Designing a minibinder for MraZ, mutation by mutation

The target is the transcriptional regulator MraZ: MTLFVGNYRHSIDEKGRLVLPSRFRTPFEGAGYIAPYEMNVVGIWTVENFERDYEKRFARLHESVEYDERFRNTNFHTYQIEIDKQGRFLLNPQLREMFGLDGEVVFAGNGDHIEVWTPDAYASSIEANVSIFAKTIA

The starting minibinder is: DEDEELAKQVMEVIRKEFKKLKKIAEKYPKSKEMRELAEQLEKFFKAVEKQFEDGEDQNKDDALFNFQQLQKLKDQILRVAAAQ

The predicted pose of the binder on its target:
Amino acid sequence: MTLFVGNYRHSIDEKGRLVLPSRFRTPFEGAGYIAPYEMNVVGIWTVENFERDYEKRFARLHESVEYDERFRNTNFHTYQIEIDKQGRFLLNPQLREMFGLDGEVVFAGNGDHIEVWTPDAYASSIEANVSIFAKTIA
Amino acid sequence: DEDEELAKQVMEVIRKEFKKLKKIAEKYPKSKEMRELAEQLEKFFKAVEKQFEDGEDQNKDDALFNFQQLQKLKDQILRVAAAQ
Repeated sequence: MTLFVGNYRHSIDEKGRLVLPSRFRTPFEGAGYIAPYEMNVVGIWTVENFERDYEKRFARLHESVEYDERFRNTNFHTYQIEIDKQGRFLLNPQLREMFGLDGEVVFAGNGDHIEVWTPDAYASSIEANVSIFAKTIA
Repeated sequence: DEDEELAKQVMEVIRKEFKKLKKIAEKYPKSKEMRELAEQLEKFFKAVEKQFEDGEDQNKDDALFNFQQLQKLKDQILRVAAAQ
């Protein structure tokens, strides 16, 4: 399983493309999947990692109506991306509009996937982590 | 600079926890699941340490994001160890 760690900042270009951070490129081999991840972030997976994640999510089908609806909605907004030799890929316009991805983004490696955040959403999510850290060192 | 100092504190906690978790994982060398988690922990730590050492201004948000990732690995390692 490929592991993604590290945080990088890039901007969406005039053609709607992002550059995948160079440290993240090799495992993709020119292709990957992009989809909503949880409530407020876009996720990017290698083909292998996406298939493993899909199997886990599929195994949970019918645990609740709410889960089934989210599973279906995520699948509807899942796209394969092609990543060129410079690491560029087209950010699907529907995902771009849905998540307000414009200008600068934060790529954050989070285990088996990469997350794409607006800077504001990233900063807000980190404020919640401050209290967890403070408790750990107390 | 306050943010830089916090990022350094977070990184130091990550180093300390990495060392503890590595020792725990080494106690269970016959567990395939533990060996995989130990490999993930090593890869995680190397990547975080390299990013921090590469002369980046110490961004507290990135450090705290990495700390959260470490807590997830910690929980997995402790859960596997308890099942042994």

All structures and binding outcomes here are computational predictions, and none has been measured.

Round 1. F44N/D54V changes the binder's second helix, where F44 rests against target V5 and D54 forms a salt bridge with target R23. Predicted affinity decreases sharply, and the variant cannot be placed reliably on MraZ. Losing either the hydrophobic contact or the charge pair could be responsible, and both mutations are dropped.

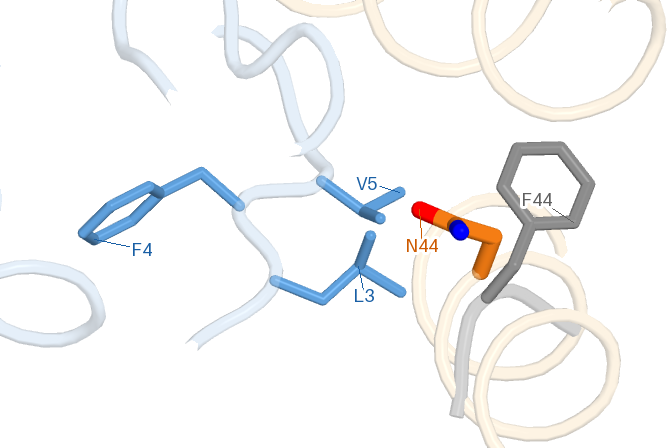
F44N overlaid on the earlier pose near target L3, F4 and V5, with the old side chain gray, the new one orange and target residues blue. In every panel, a dashed line is a polar contact in that particular model; the text counts only contacts that most of the models share.

Round 2. D61E/Q68K alters the third helix, where binder D61 lies against target Y122 and I126, and Q68 hydrogen-bonds to target N129. The prediction is essentially unchanged, so the starting design stays. E61 keeps its neighbors and adds target A123, while K68 touches N129 without the hydrogen bond, suggesting that this bond matters little.

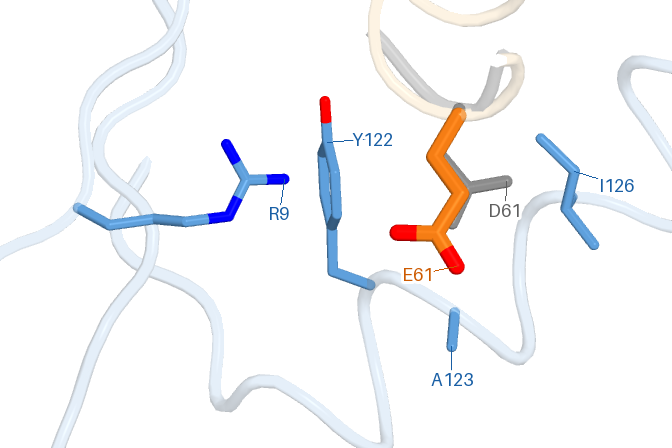
D61E beside target Y122, A123 and I126.

Round 3. Q9N/F65M replaces binder Q9, which grazes target F133, and F65, which nestles among target A108, N110, Y122 and I126. The variant comes out far behind in the prediction and is discarded. Its placement is uncertain, but a flexible methionine may fill this site less well than a flat ring.

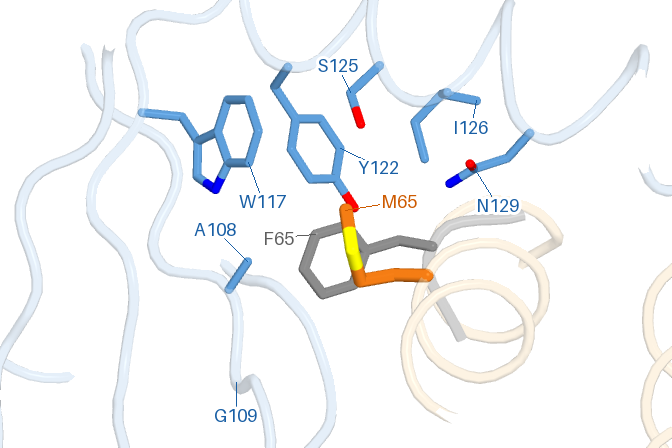
F65M among target A108, W117, Y122 and I126.

Round 4. E17R/F65V changes the same phenylalanine along with binder E17, which brushes target T136. This is a much poorer predicted binder than the starting design, which is retained. No dependable binding mode emerges. Two setbacks involving smaller side chains at 65 point to the ring's importance, though each includes another mutation.

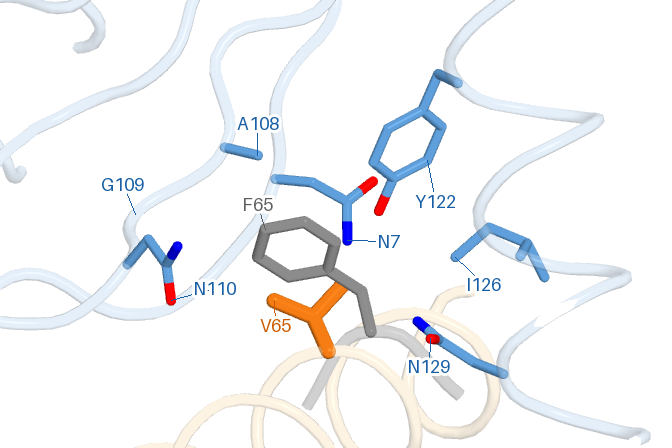
F65V among target A108, N110, Y122 and I126.

Round 5. In V48L/D62E/Q69Y, the binder's original V48 skims target V5, while D62 touches target N7, pairs with R9 and hydrogen-bonds to Y122. Binder Q69 hydrogen-bonds to the target's G109 backbone and touches N110. The predicted effect is negative, and nothing is kept. With no trustworthy model of the complex, the cause is unclear, although a longer acid at 62 might misalign its polar contacts.

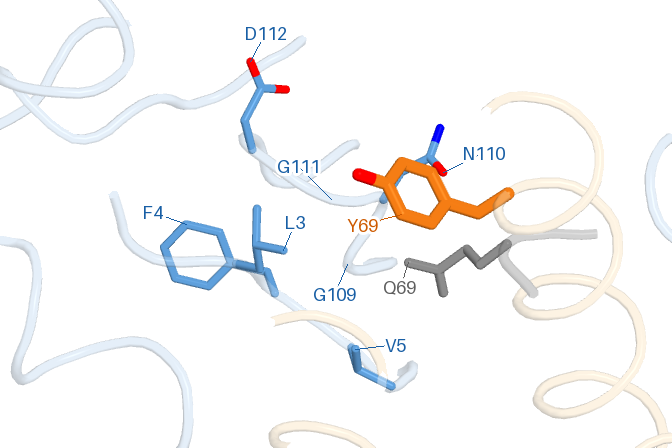
Q69Y near target L3, G109, N110 and G111.

Round 6. A47L/Q69Y pairs the same replacement of binder Q69, beside target G109 and N110, with a change to A47, which sits against target V5. Predicted affinity increases greatly, making this the best design so far. L47 meets target L3, and Y69 lies against target L3, N110 and G111, while binder D54 loses its salt bridge. The larger side chains probably bury the hydrophobic L3 together. Neither earns sole credit, but tyrosine at 69 seems unlikely to explain round 5 by itself.

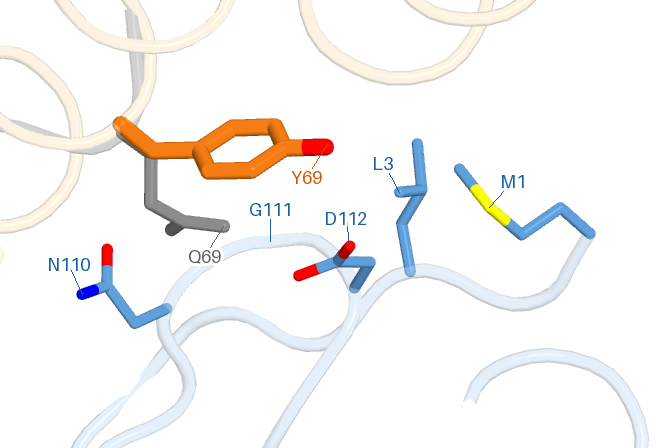
Q69Y near target L3, N110 and G111, with the old binder overlaid on the new pose.

Round 7. D61E/Q68K returns on the updated binder, where D61 hydrogen-bonds to target Y122 and touches I126, and Q68 hydrogen-bonds to target N110. Predicted affinity holds about level, and the pair is not adopted. Both hydrogen bonds disappear, though E61 still leans on Y122 and I126. Such bonds may add little when water can replace them.

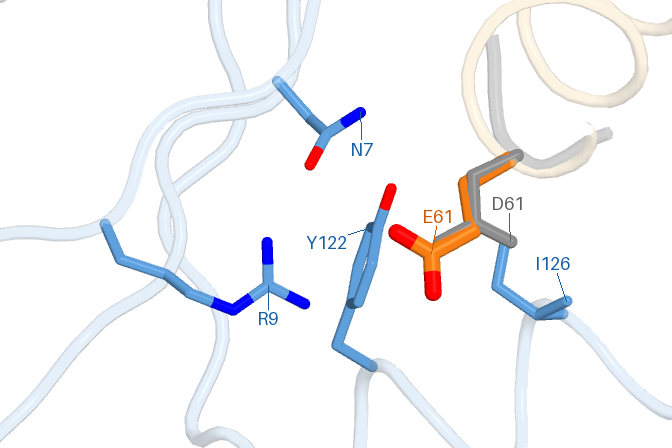
D61E beside target N7, R9, Y122 and I126.

Round 8. Q9K/V13T/Q51S changes binder Q9, which contacts target F133; V13, which contacts target F133 and I137; and Q51, which contacts target V5. The predicted effect is strongly negative, so the round 6 design stands. K9 and T13 still reach F133, but T13 loses I137 and S51 loses V5. A more polar residue at 13 and a shorter one at 51 plausibly cover these hydrophobic spots less well.

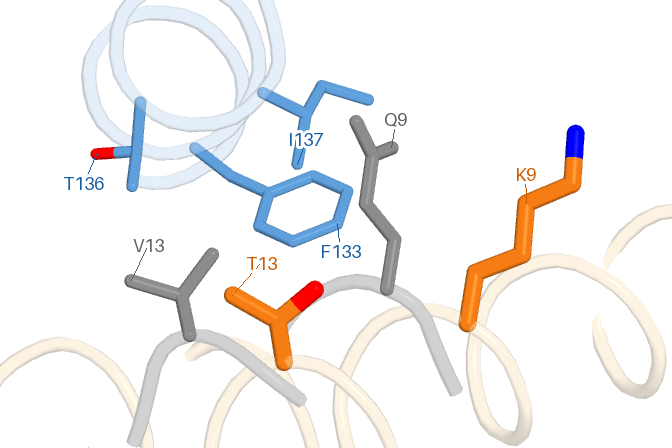
V13T and Q9K facing target F133, T136 and I137.

Round 9. Q9F/D61Y puts aromatic rings in place of binder Q9, next to target F133, and D61, next to target Y122 and I126. Predicted affinity decreases steeply, and both are rejected. F9 adds contact with target I137, but Y61 loses Y122. Binder L6 also parts from target F133, and binder F65 from target I126, so the extra bulk may disturb the existing fit.

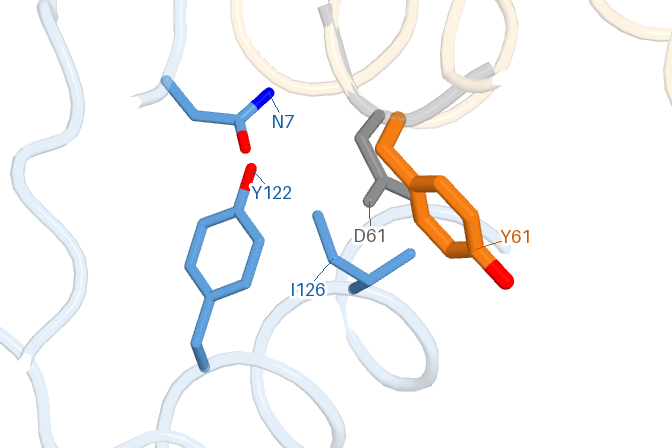
D61Y beside target N7, Y122 and I126.

Round 10. F44Y/L47F/K72R enlarges binder F44, lightly touching target L3 and V5; L47, resting on target L3; and K72, hydrogen-bonded to target Y37. The result is a far poorer predicted binder and is set aside. Crowding around L3 is one possibility, but the placement is too uncertain to show it.

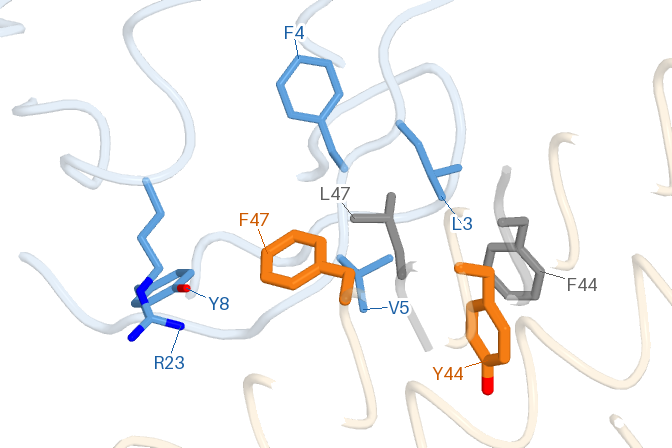
L47F and F44Y near target L3, F4 and V5.

Round 11. K43E/Q76E introduces acids at binder K43, which just reaches target M1 and L3, and Q76, which skims target K56. The variant comes out behind in the prediction and is not kept. E43 settles against L3, E76 has no lasting partner, and contacts rearrange around binder Q9, D61 and D62. These mixed changes offer no clear explanation.

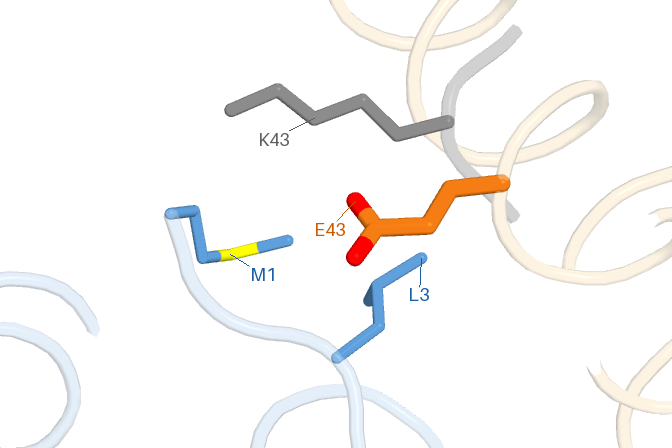
K43E beside target M1 and L3.

Round 12. N66T/F67W changes binder N66, in faint contact with target V5, and F67, which lies on target F133 and T136. Predicted affinity decreases substantially, leaving the round 6 design in place. T66 still only brushes V5, while W67 keeps its neighbors and adds target I132. The contacts do not explain the loss, a reminder that touching more of the target need not help.

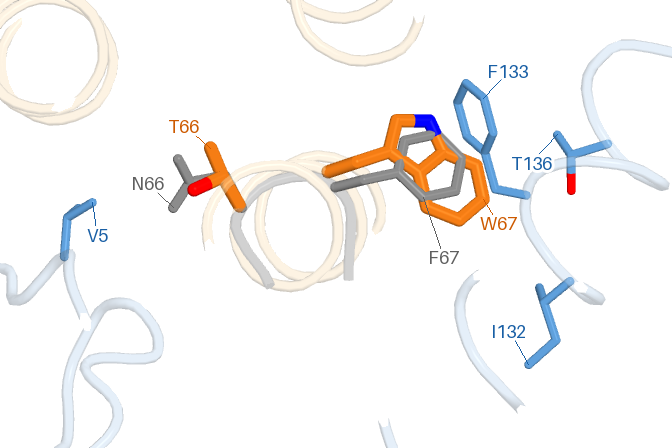
F67W and N66T with target V5, I132, F133 and T136.

Round 13. Q40I/F44H/Q68K replaces binder Q40, against target M1; F44, at the edge of target L3 and V5; and Q68, hydrogen-bonded to target N110. This is a better predicted binder and becomes the best design so far. I40 contacts both M1 and L3, whereas H44 and K68 make only glancing contacts. Added hydrophobic cover from isoleucine is the likeliest reason, though no variant isolates it.

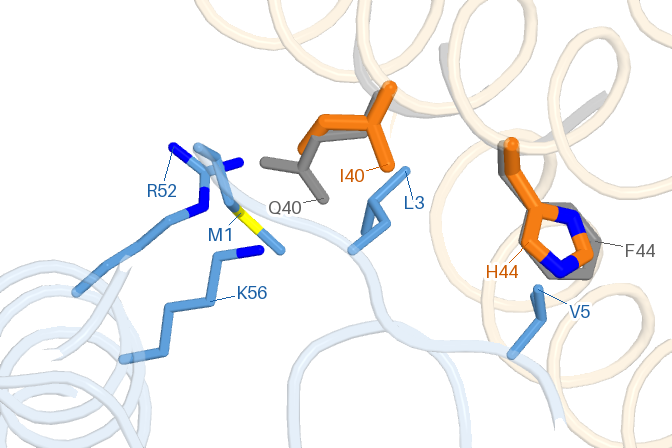
Q40I and F44H near target M1, L3 and V5.

Round 14. F18H/G55D changes F18 in the binder's first helix and G55 in a loop, neither in sustained contact with MraZ. The predicted effect is positive, and both join the best design so far. The new residues also stay off the target, and binder F65 loses a contact with target W117. The interface does not explain the gain, which might arise within the binder's own fold.

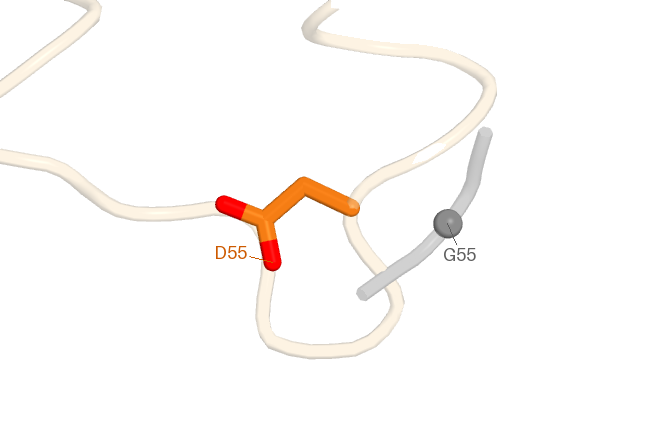
G55D, with no target residue close enough to draw.

Round 15. L6N/K43F/Y69F alters binder L6, against target F133; K43, against target L3; and Y69, now spanning target L3, N110, G111 and D112. The variant comes out well behind the round 14 design in the prediction and is dropped. It has no convincing position on MraZ. Losing the hydrophobic leucine or the tyrosine hydroxyl could matter, as could the added ring at 43.

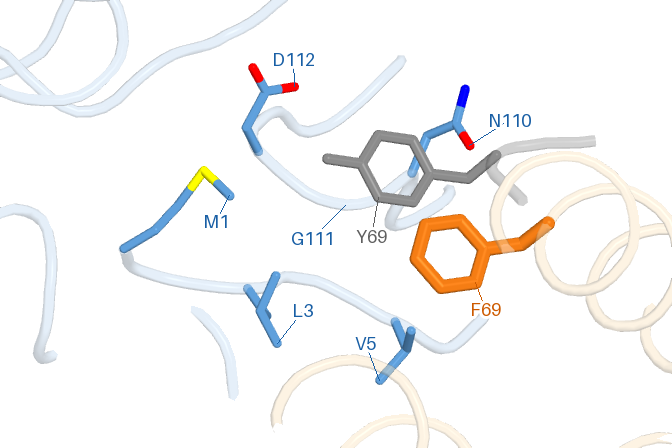
Y69F among target L3, N110, G111 and D112.

Round 16. A38G/K43D changes binder A38, which has no regular target partner, and K43, which lies along target L3. The predicted effect is about neutral, and neither is carried forward. G38 stays off the interface and D43 only grazes L3, suggesting that close contact from position 43 is dispensable.

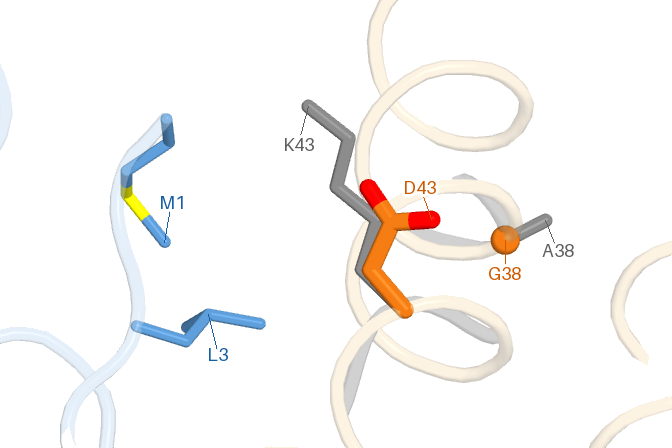
K43D and A38G with target M1 and L3.

Round 17. Q51E/N66R places charges at binder Q51, which rests on target V5, and N66, which touches it lightly. Predicted affinity decreases sharply, and the pair is rejected. Both new residues contact V5, but the binder shifts: its L6 leaves target F133, its E36 loses a salt bridge to target R52, and its D61 loses a hydrogen bond to target Y122. Charged groups may be hard to accommodate beside the nonpolar valine.

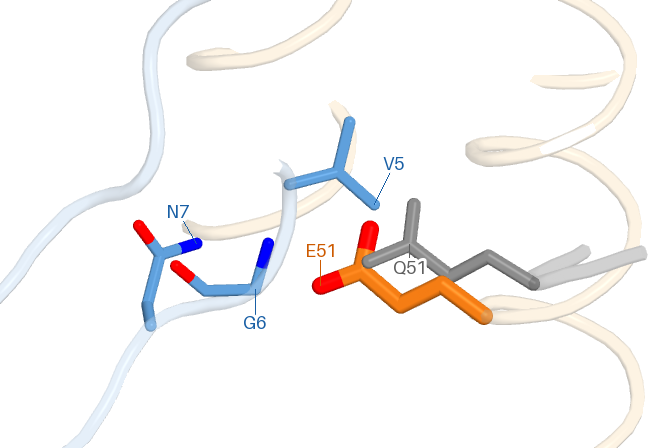
Q51E beside target V5, G6 and N7.

The best design overall comes from round 14. It carries F18H/Q40I/F44H/A47L/G55D/Q68K/Q69Y and is a far better predicted binder than the start: DEDEELAKQVMEVIRKEHKKLKKIAEKYPKSKEMRELAEILEKHFKLVEKQFEDDEDQNKDDALFNFKYLQKLKDQILRVAAAQ

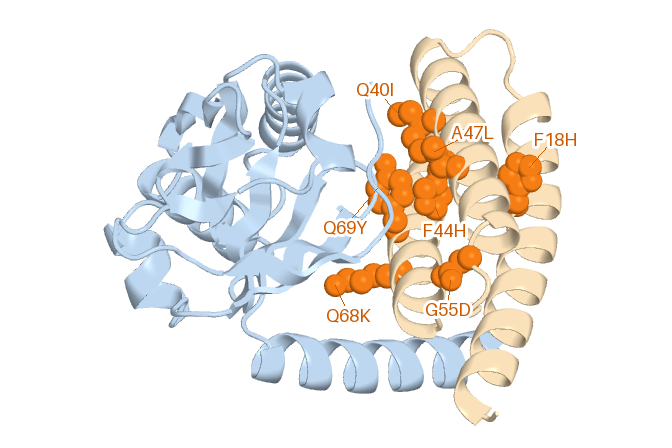
The final complex, with MraZ pale blue, the binder pale orange and side chains that differ from the start as orange spheres.

The predictions favor hydrophobic cover for target M1, L3 and V5, supplied by aliphatic side chains at binder positions 40 and 47, with a tyrosine at 69 reaching from target L3 to the N110–D112 stretch. They also favor keeping phenylalanine at 65, against target A108, N110, Y122 and I126, and nonpolar binder L6, V10, V13, L64 and F67 around target F133. Polar contacts complete the modelled interface: binder D61 and D62 hydrogen-bond to target Y122 and N7, and binder E36 and K72 pair with target R52 and D112, respectively.

Because the mutations come in groups, the warnings are tentative. The predictions disfavor variants that shrink binder residue 65, make 6 or 13 polar, put charges at 51 and 66, or introduce bulkier rings at 47, 61 or 67. Position 68 appears more forgiving, accepting either glutamine or lysine.